# Designing an antibody Fv against TrfB

The target is a TrfB transcriptional repressor protein domain-containing protein from Pseudomonadota.

Target sequence: MAKTPTMTADEFEALRPRLRRLALDTVDIARAVLVDGMTPPDVAARYGMTRQRVHGIVKRFRAAAQEVPTGWRRVEVWLPPEMAAQVKAMADKARSDHASSGSSGVSE

Starting Fv, numbered sequentially along each chain: VH: QITLKESGPTLVKPTQTLTLTCTVSGFSLTSYTVHWIRQPPGKALEWLGVIYEKGQIGYNAAFMSRLTITKDNSKNQVVLTMNNMDPVDTATYYCARSEPGRGAFDYWGQGTLVTVSS VL: DIQMTQSPSSLSASVGDRVTITCKASQDVTYSLAWYQQKPGKAPKLLIYDATALYTGVPDRFSGSGYGTDFTFTISSLQPEDIATYFCQQYFFYPPTFGQGTKLEIK

Structure prediction before any mutation:
């Protein structure tokens, strides 16, 4: 059994508003997997639902996290390993900052 | 035996306040969510709101300004209050339960028809 | 609000026929979709939840499939007691929303 959270609670809350008015159950299931690191089988068993639904919800949240804003450019270059890590961190931060700014004012 | 039963007035005049009580049996309000749903004659079901097992409330934004949902766990009762009734609010009103996390409604009351007219 | 559109709005079939009803959501609701049976003057009964899962005690001639925006409800062999209106309902978003229903009659 492995507990593998994929985002912080702060990142999760910044992501939620990109998916308009979610049912609270939808939010709770997504948080259990993405923040608390529960496996989809464990969440399904705990809440009396199908693994299929758990996977579908998580997939929808991950898709929202990967959304590319208008005006951004794709860059493809060769870099030394340390610089490649820095560029990736910059890209991750830019996506995170965009998710936060586009999401203000929605909570449910 | 799991049951839900709606009770309250069947005729309401425009502008009056509707109060409906859902009395449950066979399960605890601390373990299940209870929802209010209505069905206008010949039309699709409309969800009104929910009160969660822990007491959190969600309302349909279309009705939010006119709705209050409360519960009394010890009396096994969930109460819907809807202000400023209008003839378009004529419908059969149901309470229904769901397991936390499920989202689908496994047990429903038989419903009560509320007619709003002069 | 998420619009749920069912097809057809009514349908006539013979005992033993395979019956198919579709439901389309205006946005991606994942597997968060249920199917209900409602007989005249009665409350709906849950048949299928999470798009594909059969609710306890429901006969296995009822089934559901689909994901996202396009969903299908099937009765593999129609029985006389299946005369009813059938509804889909999404529960990924608030408010949960219902299809307008499909009235099923037997020839």
């Amino acid at each position: 059994m492995a507990k593998t959270p994929t985002m912080t609670a702060d990142e999760f809350e910044a992501l939620r508003p990109r998916l308009r008015r979610l049912a609270l159950d939808t939010v709770d299931i997504a948080r259990a997997v993405l923040v608390d690191g529960m496996t989809p089988p464990d969440v399904a068993a705990r809440y009396g639902m199908t693994r299929q639904r758990v996977h579908g919800i998580v997939k929808r949240f991950r898709a929202a996290a990967q959304e590319v804003p208008t005006g951004w450019r794709r860059v493809e270059v060769w870099l030394p390993p340390e610089m490649a890590a820095q560029v990736k961190a910059m890209a991750d931060k830019a996506r995170s900052d965009h998710a936060s700014s586009g999401s203000s004012g929605v909570s449910e | 035996q799991i049951t839900l039963k709606e009770s309250g007035p069947t005729l309401v005049k425009p502008t009056q306040t509707l109060t409906l009580t859902c009395t449950v049996s066979g399960f605890s309000l601390t373990s299940y969510t209870v929802h209010w749903i209505r069905q206008p004659p010949g039309k699709a079901l409309e969800w009104l709101g929910v009160i969660y097992e822990k007491g959190q409330i969600g309302y349909n934004a279309a009705f939010m300004s006119r709705l209050t949902i409360t519960k009394d766990n010890s009396k096994n009762q969930v109460v819907l209050t809807m202000n400023n009734m209008d003839p378009v609010d004529t419908a059969t009103y149901y309470c229904a339960r769901s397991e936390p996390g499920r989202g689908a409604f496994d047990y429903w009351g038989q419903g009560t028809l509320v007619t709003v007219s002069s | 609000d998420i619009q749920m559109t069912q097809s057809p709005s009514s349908l006539s079939a013979s005992v033993g026929d395979r019956v198919t009803i579709t439901c389309k959501a205006s946005q991606d609701v994942t597997y968060s979709l249920a199917w209900y049976q409602q007989k005249p003057g009665k409350a709906p009964k849950l048949l299928i939840y999470d798009a594909t899962a059969l609710y306890t005690g429901v006969p296995d001639r009822f089934s559901g499939s689909g994901y996202g925006t396009d969903f299908t409800f099937t009765i593999s062999s129609l029985q006389p007691e299946d005369i009813a209106t059938y509804f889909c309902q999404q529960y990924f978003f608030y408010p949960p929303t219902f299809g307008q229903g499909t009235k099923l009659e037997i020839k």

All structures and binding outcomes here are computed predictions, not laboratory measurements.

## 1. Heavy Q56->E / light P96->Y

Problem: What do an acid in CDR-H2 and an aromatic ring in CDR-L3 do for the starting design?

Solution: Predicted binding is stronger, and both substitutions are kept. Light P96 has no stable contact, whereas tyrosine rests on target A23 and hydrogen-bonds to target D25. Heavy 56 has no stable contact in either form, so the tyrosine is the likelier cause, although it is not tested alone.

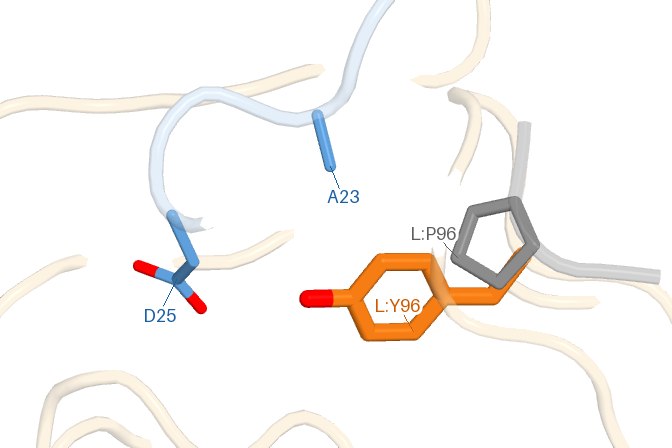
Light P96->Y beside target A23 and D25, with the old side chain gray, the new one orange and target residues blue. Throughout, dashed lines are the polar contacts of just the one model drawn; only those that persist from model to model count as bonds in the text.

## 2. Light S32->D

Problem: Does an acid suit this CDR-L1 position better than serine?

Solution: Predicted binding is weaker than for the best design so far, so serine stays. Its hydrogen bond to target R53 becomes a salt bridge with added packing, but hydrogen bonds vanish from light T52 to target Q52 and from light Y96 to target D25. The new charge pair may cost more nearby than it supplies.

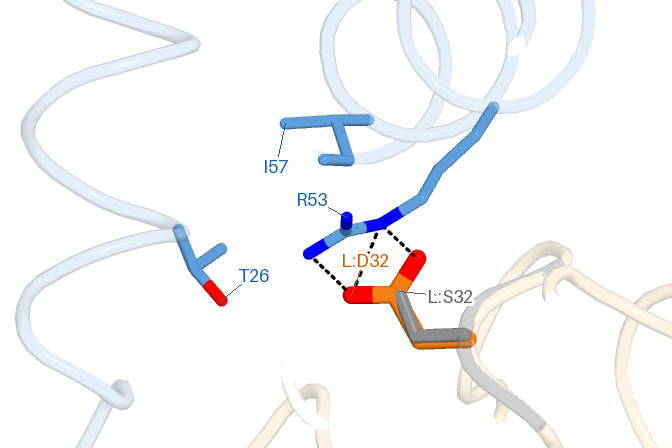
Light S32->D with target T26, R53 and I57.

## 3. Light F93->D

Problem: What happens when a CDR-L3 ring gives way to a small acid?

Solution: The substitution is predicted to be damaging and is dropped. Aspartate still touches target L22, as phenylalanine does, and adds a salt bridge to target R20. That pairing probably cannot replace a broad nonpolar face against the leucine.

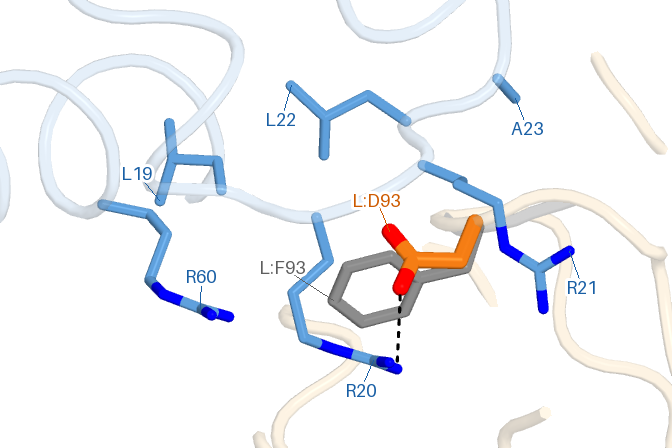
Light F93->D near target R20, R21, L22 and A23.

## 4. Heavy G58->D / light S32->G

Problem: How does the design fare with an acid added in CDR-H2 and a side chain removed in CDR-L1?

Solution: Predicted binding weakens, and neither substitution is kept. Heavy 58 goes from no stable contact to grazing target R21 and L24, while light G32 lacks serine's hydrogen bond to target R53. Light Y94 gains packing against target R21, but heavy Y52 lets go of target D25. Either substitution could be responsible.

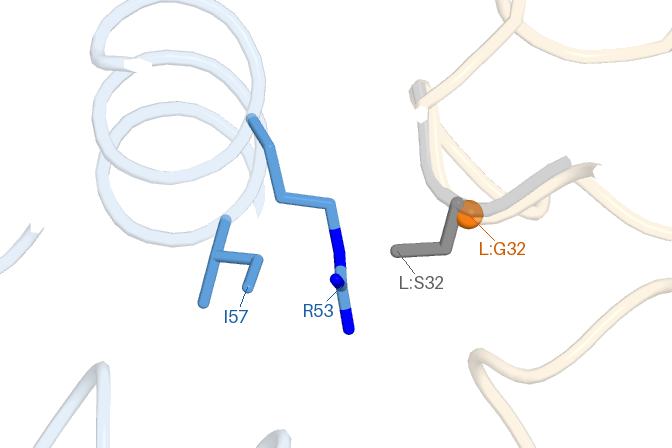
Light S32->G beside target R53 and I57.

## 5. Light T30->D

Problem: How does a negative charge fare at another CDR-L1 position?

Solution: It is predicted to be advantageous, and light D30 joins the best design so far. Threonine lies against target G56 and R60, while aspartate keeps only the G56 contact. The contacts do not explain the gain, though longer-range attraction to the target's arginines might.

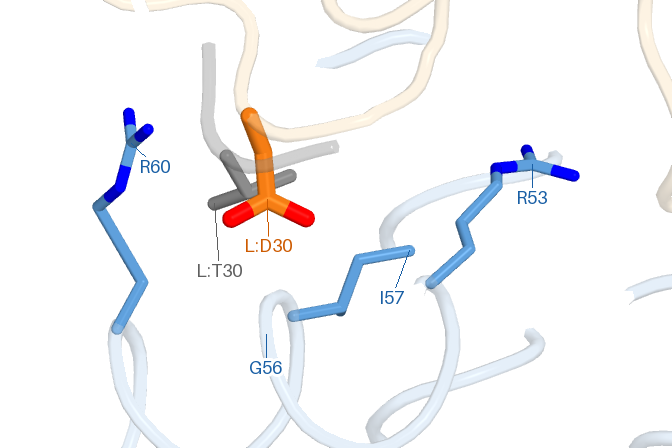
Light T30->D with target R53, G56, I57 and R60.

## 6. Light S32->Y / light F92->L

Problem: What follows from adding a ring in CDR-L1 and trading one for leucine in CDR-L3?

Solution: Predicted binding is much weaker, and the pair is discarded. The Fv can no longer be placed reliably. Beforehand, light S32 hydrogen-bonds to target R53, and light F92 sits against target L22, T26 and R60. Tyrosine may crowd target R53, but this design cannot separate the substitutions.

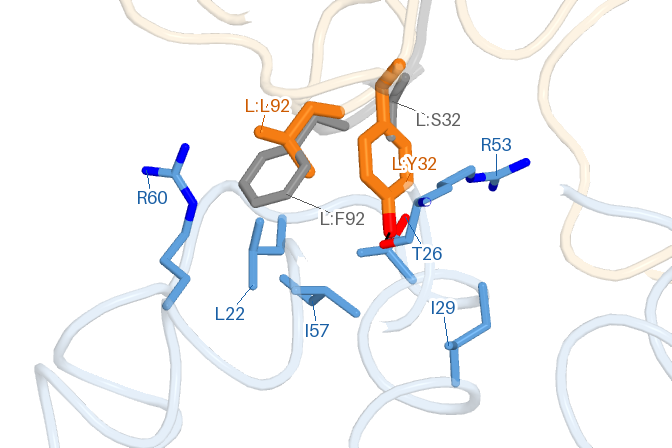
Light S32->Y / light F92->L among target L22, T26, R53 and R60.

## 7. Light D50->Q / light F93->P

Problem: What is the effect of a neutral amide in CDR-L2 together with proline in CDR-L3?

Solution: The pair is predicted to be severely damaging and is set aside. With no dependable model of the complex, only the old contacts offer clues. Light D50 hydrogen-bonds to target T50 and forms a salt bridge with target R53, while light F93 covers target R21 and L22. Losing the charge, losing the ring or constraining the loop could each matter.

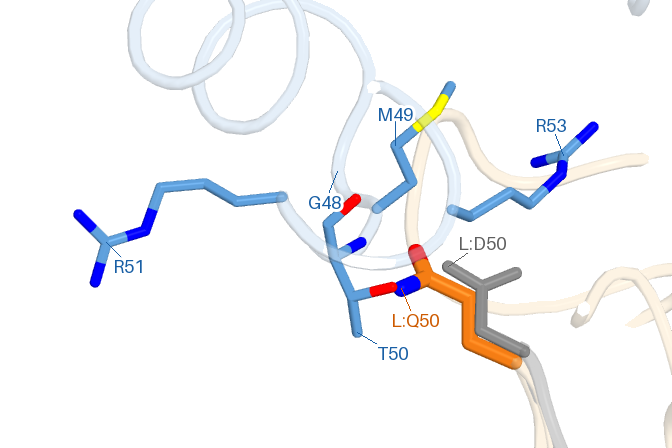
Light D50->Q, overlaid on the earlier design's pose, near target M49, T50 and R53.

## 8. Light S32->D

Problem: How does this CDR-L1 substitution behave now that light D30 is present?

Solution: Predicted binding is far weaker, and serine again stays. Serine hydrogen-bonds to target R53, but the aspartate design has no trustworthy placement. Another acid close to light D28, D30 and D50 may concentrate too much negative charge.

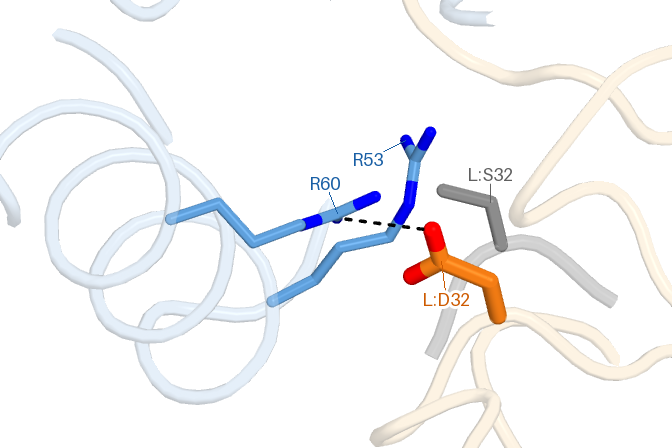
Light S32->D with target R53 and R60.

## 9. Heavy G101->D / heavy R102->G

Problem: What if CDR-H3 gains an acid and gives up its arginine?

Solution: Predicted binding falls sharply, so both are rejected. Originally, the heavy G101 backbone hydrogen-bonds to target R53, and heavy R102 bonds to the backbone of target G48. The new arrangement is too uncertain to read. Shifting both the loop's charge and its flexible glycine plausibly disturbs those bonds.

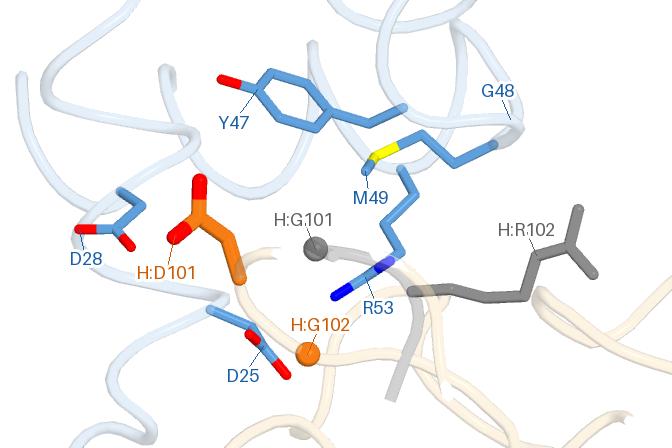
Heavy G101->D / heavy R102->G, overlaid on the earlier design's pose, near target D25, Y47, G48 and R53.

## 10. Light D30->F / light F93->D

Problem: What comes of swapping an acid and a ring between CDR-L1 and CDR-L3?

Solution: The swap is predicted to be highly damaging and is not adopted. Light F30 reaches target R60 as well as G56, but light D28 loses its hold on that arginine, salt bridge included. Light D93 keeps target R21 and loses L22. Gains elsewhere, including a salt bridge from light D1 to target R21, apparently fail to compensate.

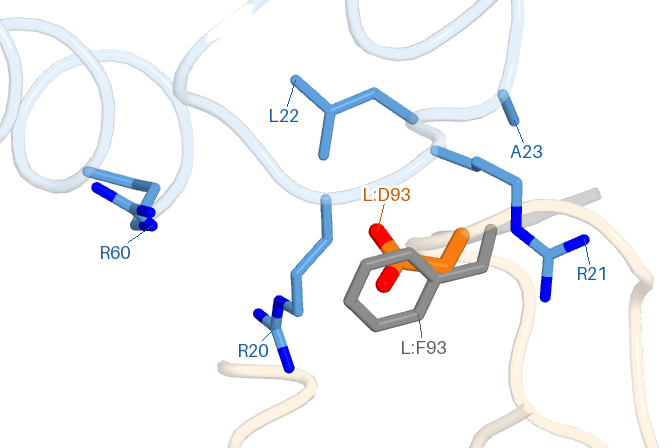
Light F93->D beside target R20, R21 and L22.

## 11. Heavy G101->L / light F92->L

Problem: How does the Fv respond to a leucine in each of CDR-H3 and CDR-L3?

Solution: Predicted binding is stronger, and both leucines are carried forward. Heavy L101 retains the backbone bond to target R53 and now nestles against target D25, I29, Y47 and M49, a largely nonpolar patch that glycine cannot fill. Light L92 preserves the backbone bonds to target A23 and T26 and the packing on L22 and T26, while trading target R60 for I57. Light D30 also gains a salt bridge to target R60.

Filling the patch is an attractive explanation, though neither leucine is tested alone. Because light L92 is accommodated here, light Y32 becomes the stronger suspect in design 6.

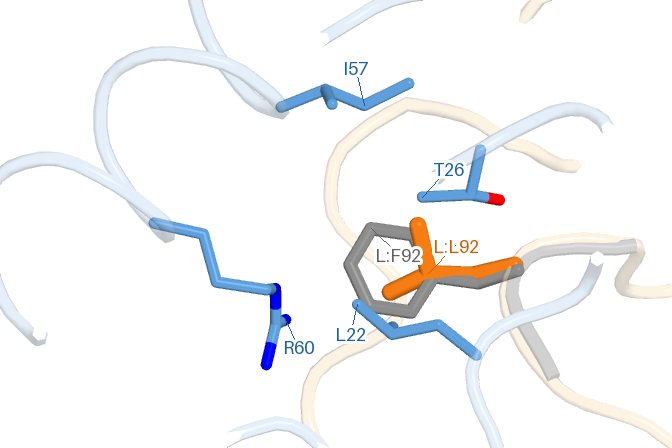
Light F92->L among target L22, T26, I57 and R60.

## 12. Light D30->A / light Y49->L

Problem: What do smaller, nonpolar residues do in CDR-L1 and the light framework?

Solution: They weaken predicted binding, leaving the best design so far unchanged. Alanine still touches target G56 but cannot form the salt bridge to target R60. Light 49 loses its faint contact with target G48 and M49. Packing also disappears between heavy R102 and target G48, and between light L92 and target I57, so charge may be only part of the cause.

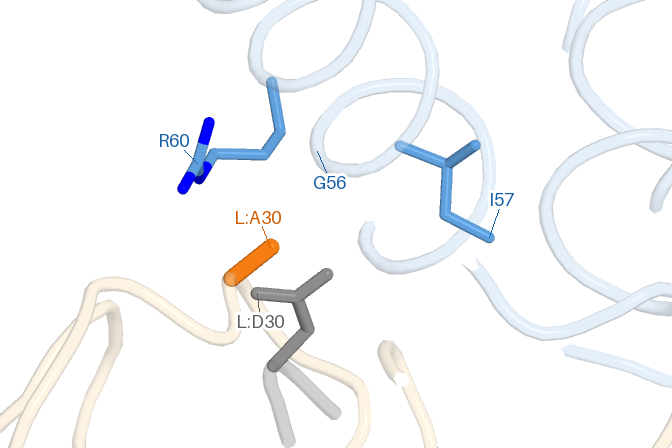
Light D30->A with target G56, I57 and R60.

## 13. Light D30->T

Problem: What happens if this CDR-L1 position returns to its starting residue?

Solution: Predicted binding is much weaker, so aspartate remains. Threonine holds neither target G56 nor R60. Light D28 also loses its salt bridge to target R60, heavy E56 leaves target L24, and light F93 leaves target R21. These scattered losses suggest that light D30 helps position the whole Fv.

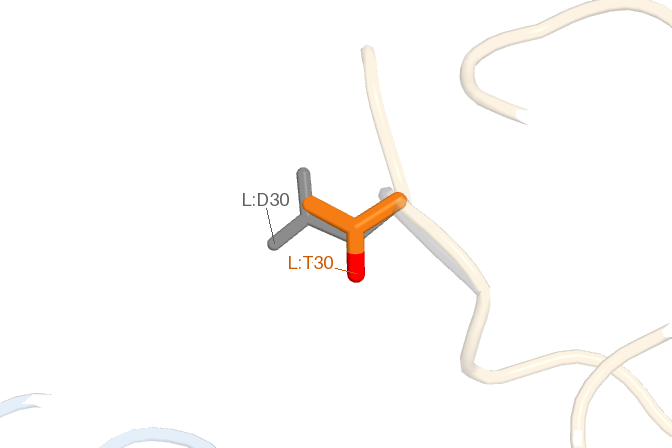
Light D30->T, with the old binder overlaid on the new pose and no target residue near enough to draw.

## 14. Light D50->M

Problem: How does a flexible, nonpolar side chain compare with the CDR-L2 acid?

Solution: Methionine is predicted to be very damaging and is dropped. It lies against target M49, T50 and R53, but lacks aspartate's hydrogen bonding to T50 and salt bridge to R53. The heavy R102 backbone also loses its bond to target R53. Packing alone seems a poor replacement for matched polar groups here.

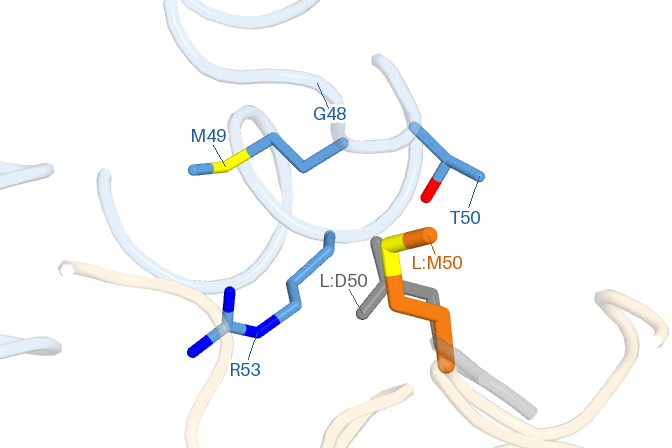
Light D50->M beside target G48, M49, T50 and R53.

## 15. Heavy L101->H / light D50->L

Problem: What results from histidine in CDR-H3 combined with leucine in CDR-L2?

Solution: Predicted binding drops steeply, and neither is retained. No reliable bound arrangement emerges. Histidine puts a polar ring where leucine meets target I29, Y47 and M49, and light L50 removes the acid serving target T50 and R53. Design 14 suggests that losing the acid could suffice, so histidine's effect remains unknown.

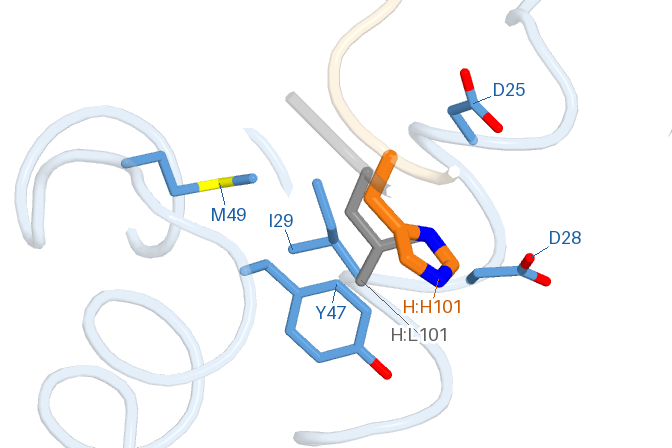
Heavy L101->H with target D25, I29, Y47 and M49.

## 16. Light Y31->S

Problem: What changes when this CDR-L1 tyrosine shrinks to serine?

Solution: The substitution is predicted to be tolerated, with about the same result, and is not carried forward. Tyrosine leans on target Q52 and R53. Serine keeps the Q52 contact and hydrogen-bonds to the R53 backbone, while light Y67 comes against target Q52. These additions may offset the missing ring.

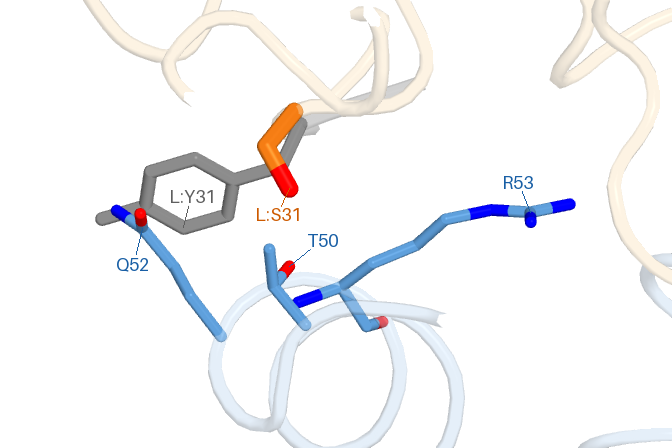
Light Y31->S near target T50, Q52 and R53.

## 17. Light D28->N / light D50->L

Problem: How does the design respond to neutral replacements for acids in CDR-L1 and CDR-L2?

Solution: Predicted binding is far weaker, so both acids stay. The substitutions remove the charges pairing light D28 with target R60 and light D50 with target R53, and the resulting complex is too uncertain to interpret. Every design replacing light D50 fares badly, so asparagine's share cannot be judged.

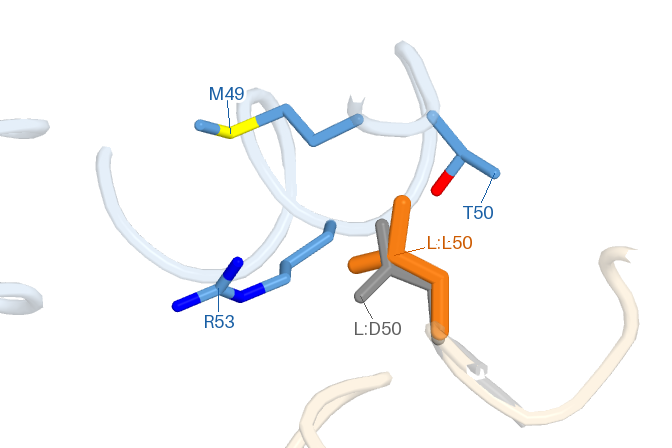
Light D50->L, overlaid on the earlier design's pose, beside target M49, T50 and R53.

## 18. Heavy E56->R

Problem: What does reversing a charge in CDR-H2 do?

Solution: Predicted binding is essentially unchanged, and glutamate stays. Both side chains touch target L24. Arginine adds a salt bridge to target D28, and heavy Y52 gains a hydrogen bond to the backbone of target D25. The contacts do not explain why these additions bring no benefit.

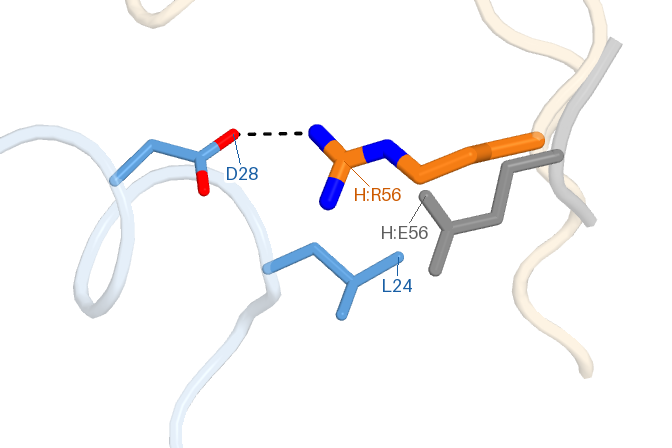
Heavy E56->R with target L24 and D28.

## What the target wants from a binder

The best design overall is design 11, which carries heavy Q56->E / heavy G101->L / light T30->D / light F92->L / light P96->Y. Its predicted binding is much stronger than that of the starting Fv, and its interface is modelled with confidence.

Final sequence: VH: QITLKESGPTLVKPTQTLTLTCTVSGFSLTSYTVHWIRQPPGKALEWLGVIYEKGEIGYNAAFMSRLTITKDNSKNQVVLTMNNMDPVDTATYYCARSEPLRGAFDYWGQGTLVTVSS VL: DIQMTQSPSSLSASVGDRVTITCKASQDVDYSLAWYQQKPGKAPKLLIYDATALYTGVPDRFSGSGYGTDFTFTISSLQPEDIATYFCQQYLFYPYTFGQGTKLEIK

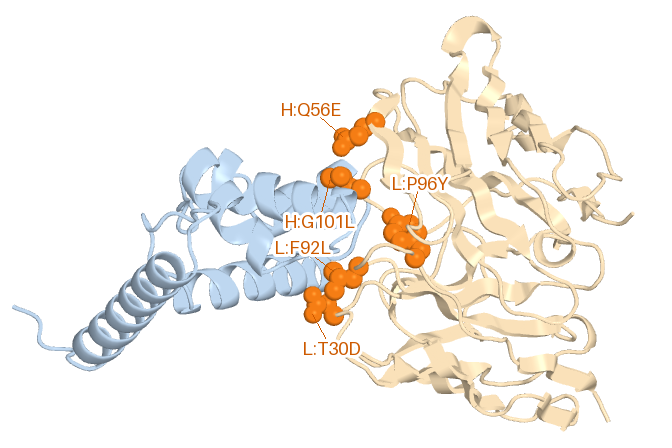
The final complex, with the target pale blue, the binder pale orange and side chains that differ from the start as orange spheres.

The predictions favor precisely placed acids facing the target's helical arginines. Light D50 engages target R53 and T50, while light D28 and D30 pair with target R60. Small, neutral light S32 and the CDR-H3 backbone supply further hydrogen bonds to target R53.

They also favor nonpolar and aromatic packing alongside those charges: heavy L101 against target I29, Y47 and M49, light L92 against target L22, T26 and I57, and light F93, Y94 and Y96 along the target's R21 to A23 loop. Light 31 accepts serine as well as tyrosine, and heavy 56 accepts either charge.

The predictions argue against removing the acids at light 30 or 50, replacing light S32, making light 93 acidic, or giving CDR-H3 an acid while deleting its arginine. A new salt bridge is no guarantee of stronger predicted binding, particularly when it comes at the expense of a ring or nearby hydrogen bonds.